# Minibinder mutations against a Cytophagales uridine/cytidine kinase

Target, uridine/cytidine kinase from Cytophagales: MKKPYVVGITGGSASGKTYFLRSLLNHFSEDEICLISQDNYYRPLEEQPRDENNIANFDTPQSLDHDAFARDLQRLLQGETVHRMEYTFNNPNITPKELVFKPKPIIVVEGIFVFYYPDVASLLDLKIFIEAKEHIKLKRRIIRDKIERGYDLEDVLYRYERHVAPTYERYIAPFREDADIIVPNNKHINTALEMVQLFLKQKVKENA

Starting minibinder: QMTLIEVVLIFLEIFEEEREKNGGKLTKEQKKELYKKLKKLFKAYAKNNGEDFEELFEILWKILLKM

Backbone model:
């Protein structure tokens, strides 16, 4: 098998990275693409940075074990199968599953910091930045966290104001300029999605 | 009957519509008038539902100011 083609997908919280990813992956088989998500590299709760009110801030670059993330990505690129336990934010209602990352022609690396960490960013062949207007991202986060996860709305707004928005400004937005493709996701992404899909289908043929 | 989430989402829409009318930025005076308007409507909602949402409104406004 030839060297995998590595796609980095980043953007702010609730920019629609997950929607873009799911829509993209629906056009590929499990033999064609491996997804490795930053979300499974969070450090344990007790190691998380805390804000001035002593509330854990999961939205910092130090909130993740980026060395493990980069190391696992390098192992995957060298043809190794990588095993990782799912991170569940200490939710007692979820049993963590073992994730198995196998080498594929395409590797998708997804996360809010994948352009920020030098040891990750240096491995990316294609850099995609998903963006949305700030008020749209806030709306999407409120809907997700309240409706899907049952969080108190006041907690959602606190974390957005104190954790999410400052991290975007400091650690995510500056790396928009490093993107090969910027995809606005304020309304519909269908044309950009089709372009990326067709490009990656060709890369699968080249790297299979 | 509107839920609290629906009220917050409508407030986000009102704020963004006002910004767009003014070329993507509000003057200090426009911000003051919008603050008064949104707070009045939010208090009316809170009164009708028997709850106090003052802290929630202030957090929301702080977020909106940075947009």
């Amino acid at each position: 098998m030839k060297k995998p083609y590595v796609v980095g997908i980043t953007g702010g919280s609730a920019s629609g990275k997950t929607y873009f990813l799911r829509s993209l992956l629906n056009h590929f088989s499990e033999d064609e693409i491996c997804l490795i998500s930053q979300d499974n590299y969070y450090r344990p709760l007790e190691e998380q940075p805390r804000d001035e009110n002593n509330i854990a801030n999961f939205d910092t670059p130090q909130s993740l074990d980026h060395d493990a993330f980069a190391r696992d990505l390098q192992r995957l690129l060298q043809g190794e199968t990588v095993h990782r336990m799912e991170y569940t934010f200490n939710n007692p209602n979820i049993t963590p599953k073992e994730l198995v990352f196998k080498p594929k022609p395409i590797i998708v690396v997804e996360g809010i910091f994948v352009f920020y960490y030098p040891d990750v960013a240096s491995l990316l062949d294609l850099k995609i930045f998903i963006e949305a207007k700030e008020h749209i991202k806030l709306k999407r986060r409120i809907i997700r966290d309240k409706i899907e996860r049952g969080y108190d709305l006041e907690d959602v707004l606190y974390r957005y104001e104190r954790h999410v928005a400052p991290t975007y400004e400091r650690y995510i937005a500056p790396f928009r300029e490093d993107a090969d493709i910027i995809v606005p996701n304020n309304k519909h992404i269908n044309t950009a999605l089709e372009m990326v899909q067709l490009f990656l289908k060709q890369k699968v043929k080249e790297n299979a | 009957q509107m839920t609290l989430i629906e009220v917050v989402l409508i407030f986000l829409e009102i704020f963004e519509e006002e910004r767009e009318k003014n070329g993507g930025k509000l003057t200090k005076e426009q911000k003051k008038e919008l603050y008064k308007k949104l707070k009045k409507l939010f208090k009316a909602y809170a009164k009708n539902n028997g709850e106090d949402f003052e802290e929630l409104f202030e957090i929301l406004w702080k977020i909106l100011l940075k947009m």

All structures and binding changes described here are computer predictions, not laboratory measurements.

## 1. p.Leu9Glu

Leu9, in the binder's first helix, packs against target Lys139. In the model, p.Leu9Glu renders the binder less sticky toward the target, so the starting design remains the parent sequence. The mutant has no reliable docked position. Glutamate could pair with lysine, but nonpolar contact with the lysine's stem probably matters more.

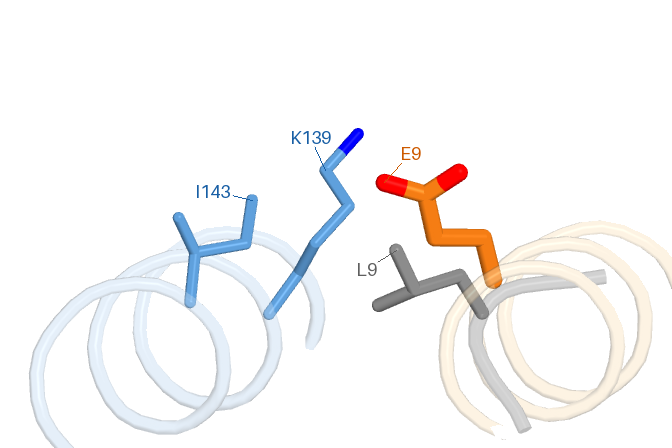
p.Leu9Glu beside target Lys139 and Ile143, with the old side chain gray, the new one orange and target residues blue. Throughout, dashed lines are the polar contacts of just the one model drawn; the discussion ignores those that don't recur across predictions.

## 2. p.Ile63Phe

Ile63, in the binder's third helix, rests on target Leu157, Tyr160 and Glu161. p.Ile63Phe is expected to weaken binding and is dropped. The complex cannot be modelled with confidence; the rigid ring may be too bulky here.

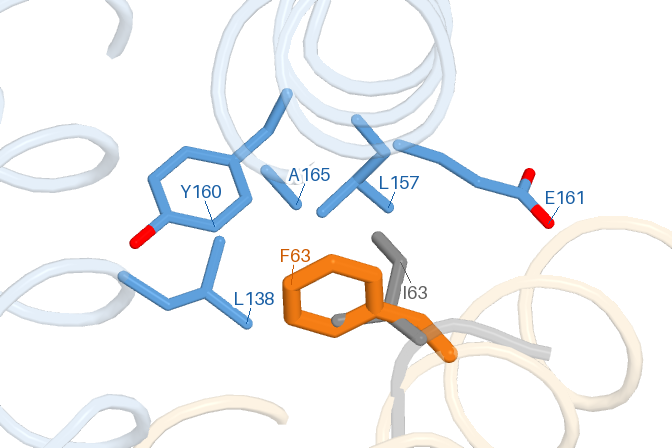
p.Ile63Phe with target Leu138, Leu157, Tyr160, Glu161 and Ala165.

## 3. p.Ile63Tyr

Tyrosine replaces the same isoleucine, which contacts target Leu157, Tyr160 and Glu161. Applied to this binder, p.Ile63Tyr yields a looser predicted binder, and Ile63 stays. Placement is again uncertain, suggesting that an aromatic ring fits poorly with or without a hydroxyl.

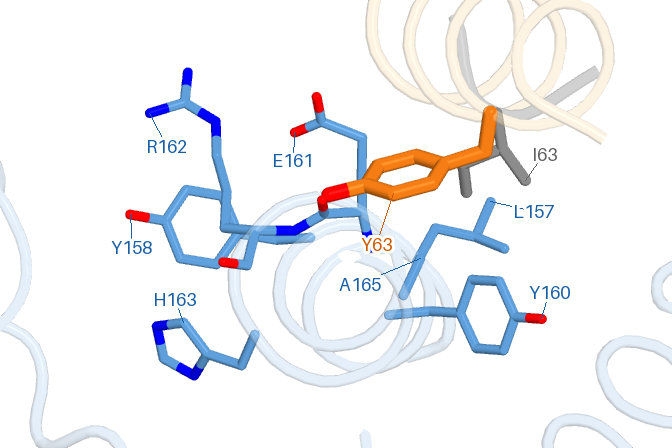
p.Ile63Tyr laid onto the parent's pose, near target residues including Leu157, Tyr160 and Glu161.

## 4. p.Lys62Arg

Binder Lys62, in helix 3, packs and forms a salt bridge with target Glu161, close to the like charge of target Arg162. p.Lys62Arg: a better predicted binder, which becomes the parent sequence.

Arginine keeps these contacts, and its broad guanidinium group may hold the carboxylate better. Elsewhere, binder Glu16 gains a hydrogen bond to target His135 and binder Leu60 reaches target Leu157, while binder Lys66 loses its salt bridge to Glu161.

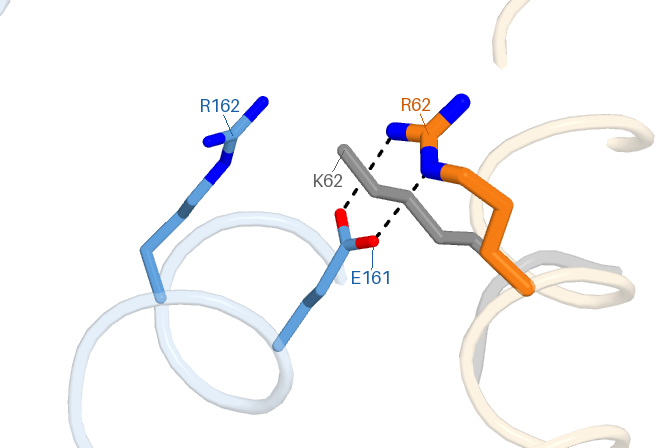
p.Lys62Arg with target Glu161 and Arg162.

## 5. p.Leu60Phe

Leu60, in binder helix 3, now lies against target Leu157. As modelled, p.Leu60Phe makes the binder much stickier, and this mutant becomes the parent sequence.

Phenylalanine still contacts Leu157. Binder Leu9, Leu12 and Ile59 gain target Ile142, His135 and Tyr158, respectively, though binder Glu20 loses its salt bridge to target Lys133. The larger nonpolar side chain may fill spare room and seat both helices better.

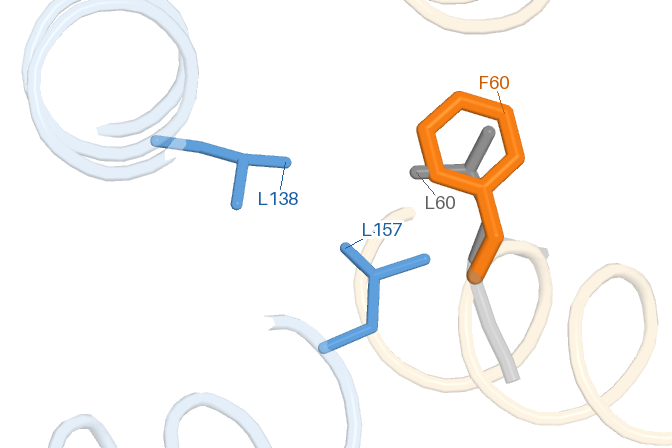
p.Leu60Phe with target Leu138 and Leu157.

## 6. p.Arg19Trp

Arg19, in binder helix 1, has no lasting contact with the target. p.Arg19Trp is expected to weaken binding and is not kept.

Trp19 and binder Phe15 now pack on target His135, but binder Leu12 loses that contact and binder Leu9 leaves target Lys139 and Ile142. The new ring apparently shifts the helix at the expense of more useful packing.

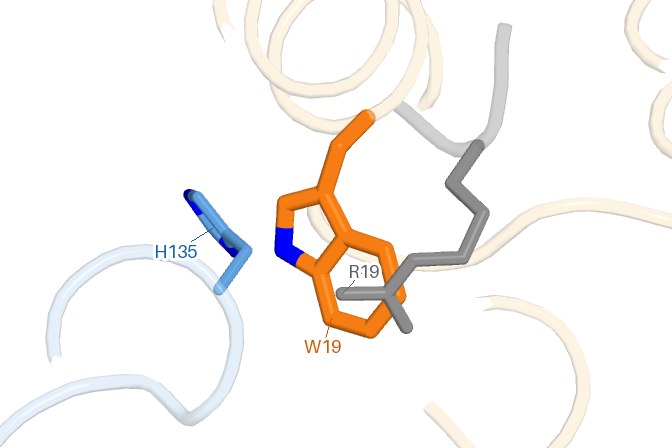
p.Arg19Trp with target His135.

## 7. p.Leu9Asn

In the current parent sequence, Leu9 covers target Lys139, Ile142 and Ile143. Introducing p.Leu9Asn yields a much looser predicted binder, so leucine stays.

Asparagine hydrogen-bonds to Lys139 but gives up the packing, and binder Leu12 loses target Leu138. As with glutamate, a polar group seems a poor substitute for leucine on this largely nonpolar patch.

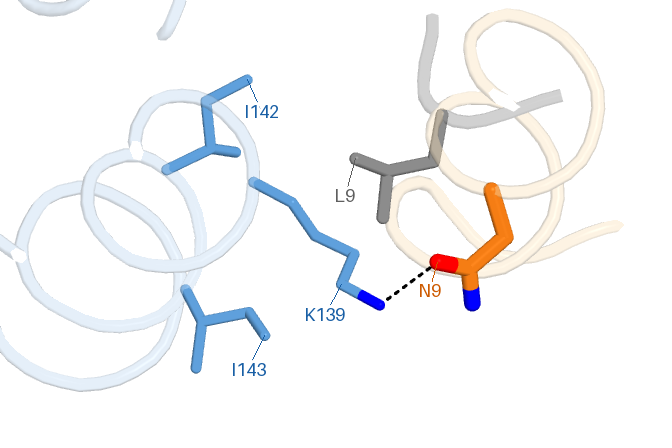
p.Leu9Asn with target Lys139, Ile142 and Ile143.

## 8. p.Ile5Ala

Ile5, near the start of binder helix 1, leans on target Lys146. p.Ile5Ala: a better binder by prediction, and the new parent sequence.

Alanine contacts target Ile147 instead, and binder Phe60 gains contact with target Leu138. A small, helix-favoring residue may let the binder settle closer.

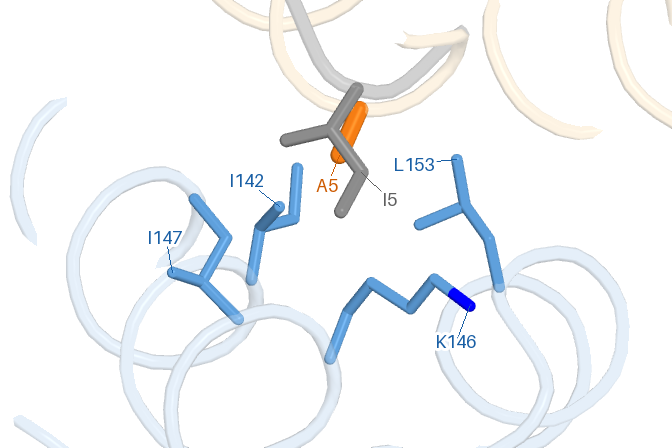
p.Ile5Ala with target Ile142, Lys146, Ile147 and Leu153.

## 9. p.Leu12Ser

Leu12, midway along binder helix 1, packs against target His135, Leu138 and Lys139. In the model, p.Leu12Ser leaves the binder far less sticky, and it is discarded.

Serine only grazes His135 and Leu138, and binder Glu16 loses its hydrogen bond to His135. The small polar side chain probably leaves a gap, which new contacts elsewhere do not offset.

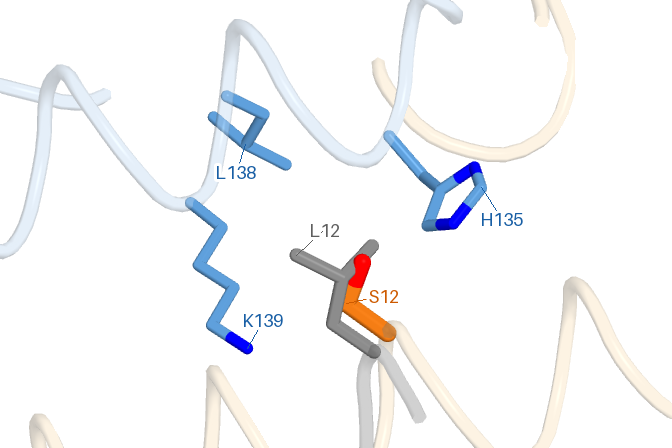
p.Leu12Ser with target His135, Leu138 and Lys139.

## 10. p.Val8Ile

Val8, in binder helix 1, touches target Leu153. p.Val8Ile is expected to leave binding about as is, and the parent sequence stands. Isoleucine just brushes target Ile142 and Leu153, so its extra carbon seems to add little useful packing.

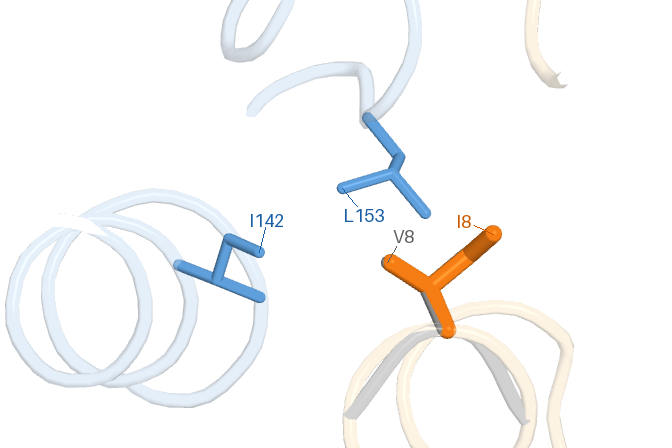
p.Val8Ile with target Ile142 and Leu153.

## 11. p.Asn49Thr

Asn49, in binder helix 2, makes no consistent target contact. Applied here, p.Asn49Thr yields a binder predicted to be roughly equivalent to the parent sequence, which is retained. Threonine also stays clear of the target, which probably explains the indifference.

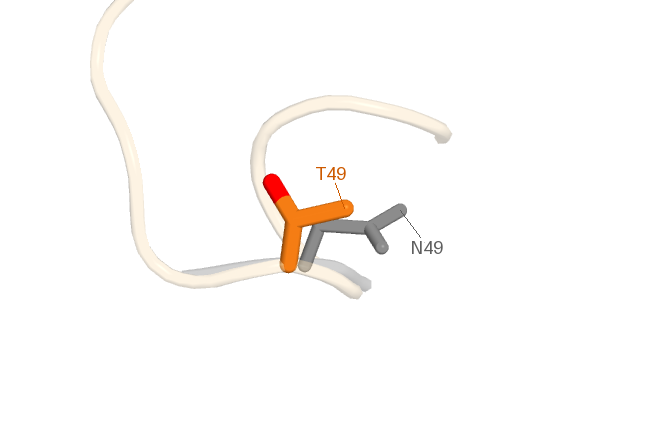
p.Asn49Thr, with no target residue near enough to draw.

## 12. p.Leu4Phe

Leu4, in binder helix 1, sits against target Leu153. p.Leu4Phe: a much worse predicted binder, not carried forward.

The ring makes only marginal contact with Leu153, and binder Phe60 loses target Leu138. Both side chains are hydrophobic, so shape is the likely difficulty.

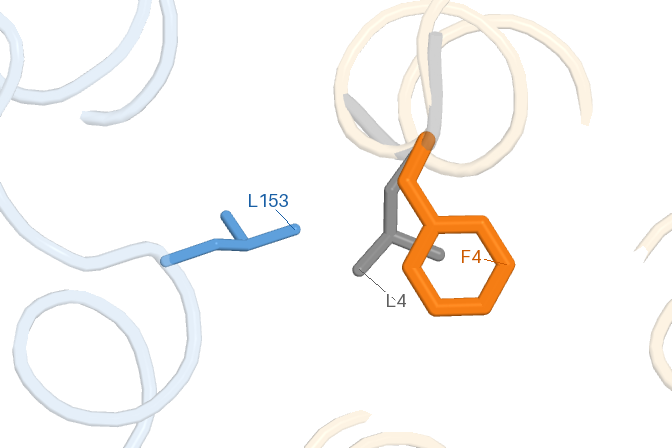
p.Leu4Phe with target Leu153.

## 13. p.Met67Lys

Met67, the binder's last residue, lies beyond helix 3 against target Glu134, His135 and Leu138. As modelled, p.Met67Lys renders the binder far less sticky, and methionine stays.

Lysine retains only the Glu134 contact, with no salt bridge to it. Its charged tip likely suits Leu138 less than methionine's flexible nonpolar chain does. A new salt bridge from binder Glu16 to target Lys133 does not compensate.

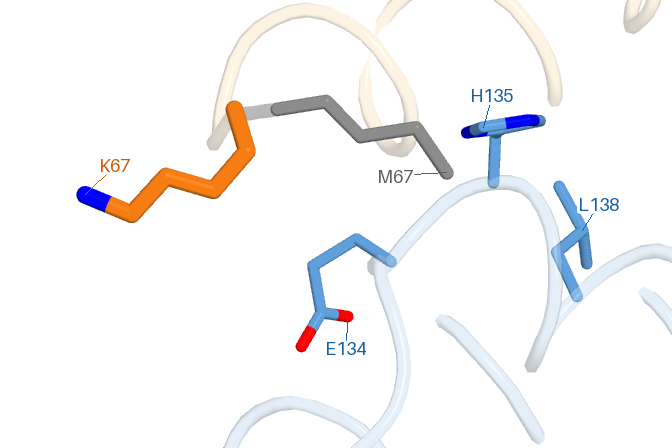
p.Met67Lys with target Glu134, His135 and Leu138.

## 14. p.Phe60Leu

Binder Phe60 now packs on target Leu138, and this mutation restores the starting residue. p.Phe60Leu is expected to weaken binding greatly, so phenylalanine is kept.

Leucine scarcely reaches target Leu138 or Leu157. Binder Leu12 and Ile59 lose target His135 and Tyr158, contacts that arrived with the ring. This supports the idea that bulk here helps position both helices.

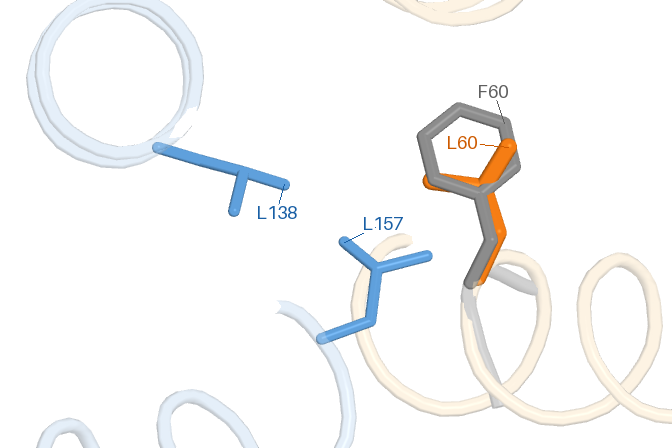
p.Phe60Leu with target Leu138 and Leu157.

## 15. p.Glu6Gln

Glu6, in binder helix 1, has no steady partner on the target. In this binder, p.Glu6Gln yields looser predicted binding and is dropped.

Glutamine finds no partner either. Binder Phe60 loses target Leu138 and binder Ile59 gains target Glu154, but the contacts do not explain why removing this charge matters.

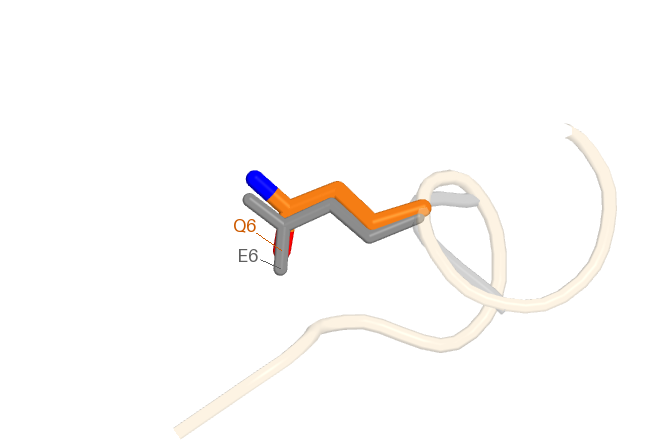
p.Glu6Gln, with no target residue within drawing range.

## 16. p.Ile63Leu

Binder Ile63 still rests on target Leu157, Tyr160 and Glu161. p.Ile63Leu: a far worse predicted binder, leaving the parent sequence unchanged.

Leucine keeps those contacts and adds target Leu138, while binder Phe60 loses Leu138 and binder Ala5 loses target Ile147. Leucine may intrude on the ring's space. Together with the aromatic mutants, this suggests that the site favors isoleucine's particular shape.

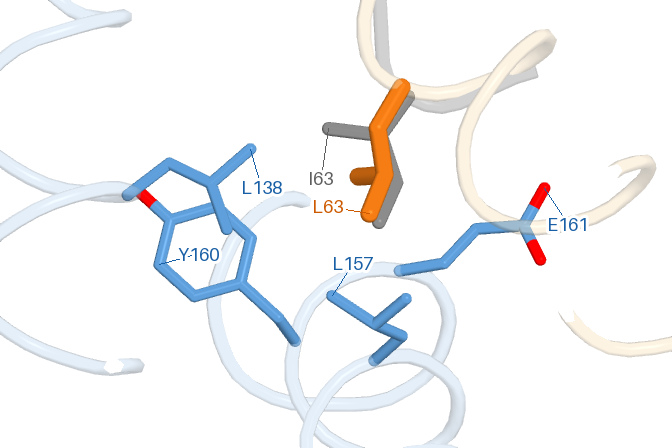
p.Ile63Leu with target Leu138, Leu157, Tyr160 and Glu161.

## Final design

The best design is p.Ile5Ala + p.Leu60Phe + p.Lys62Arg. It has a confidently modelled interface and is predicted to bind far better than the starting design.

Final sequence: QMTLAEVVLIFLEIFEEEREKNGGKLTKEQKKELYKKLKKLFKAYAKNNGEDFEELFEIFWRILLKM

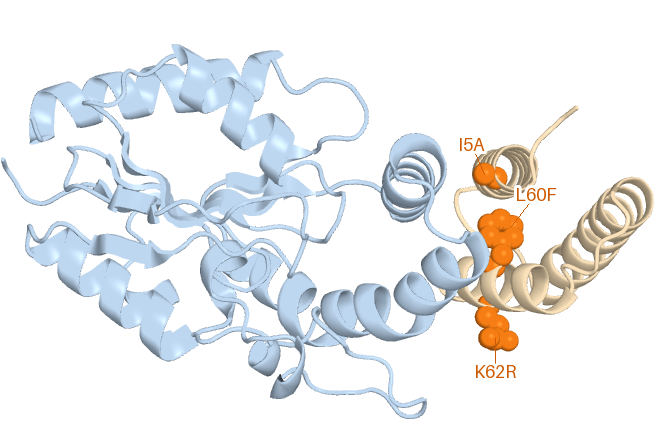
The final complex, with the target pale blue, the binder pale orange and the mutated side chains as orange spheres.

## What the target favors

The predictions favor closely fitted nonpolar side chains on binder helices 1 and 3. Helix 1 uses Leu9 and Leu12 to cover target His135, Leu138, Lys139 and Ile142, with a hydrogen bond from binder Glu16 to His135. Near its start, leucine at 4 and valine or isoleucine at 8 meet target Leu153, and a small alanine at 5 meets target Ile147.

Helix 3 does best with phenylalanine at 60 against target Leu138, isoleucine at 63 against target Leu157, Tyr160 and Glu161, and arginine at 62 paired with Glu161. Binder Leu56 and Ile59, though untested, also pack around Leu157, and binder Met67 completes the cover of Leu138.

The models argue against polar or charged replacements at binder positions 9, 12 and 67, aromatic rings at 4, 19 and 63, leucine at 60 or 63, and glutamine at 6. A new hydrogen bond or salt bridge is not predicted to repay the loss of well-fitted nonpolar packing at this site.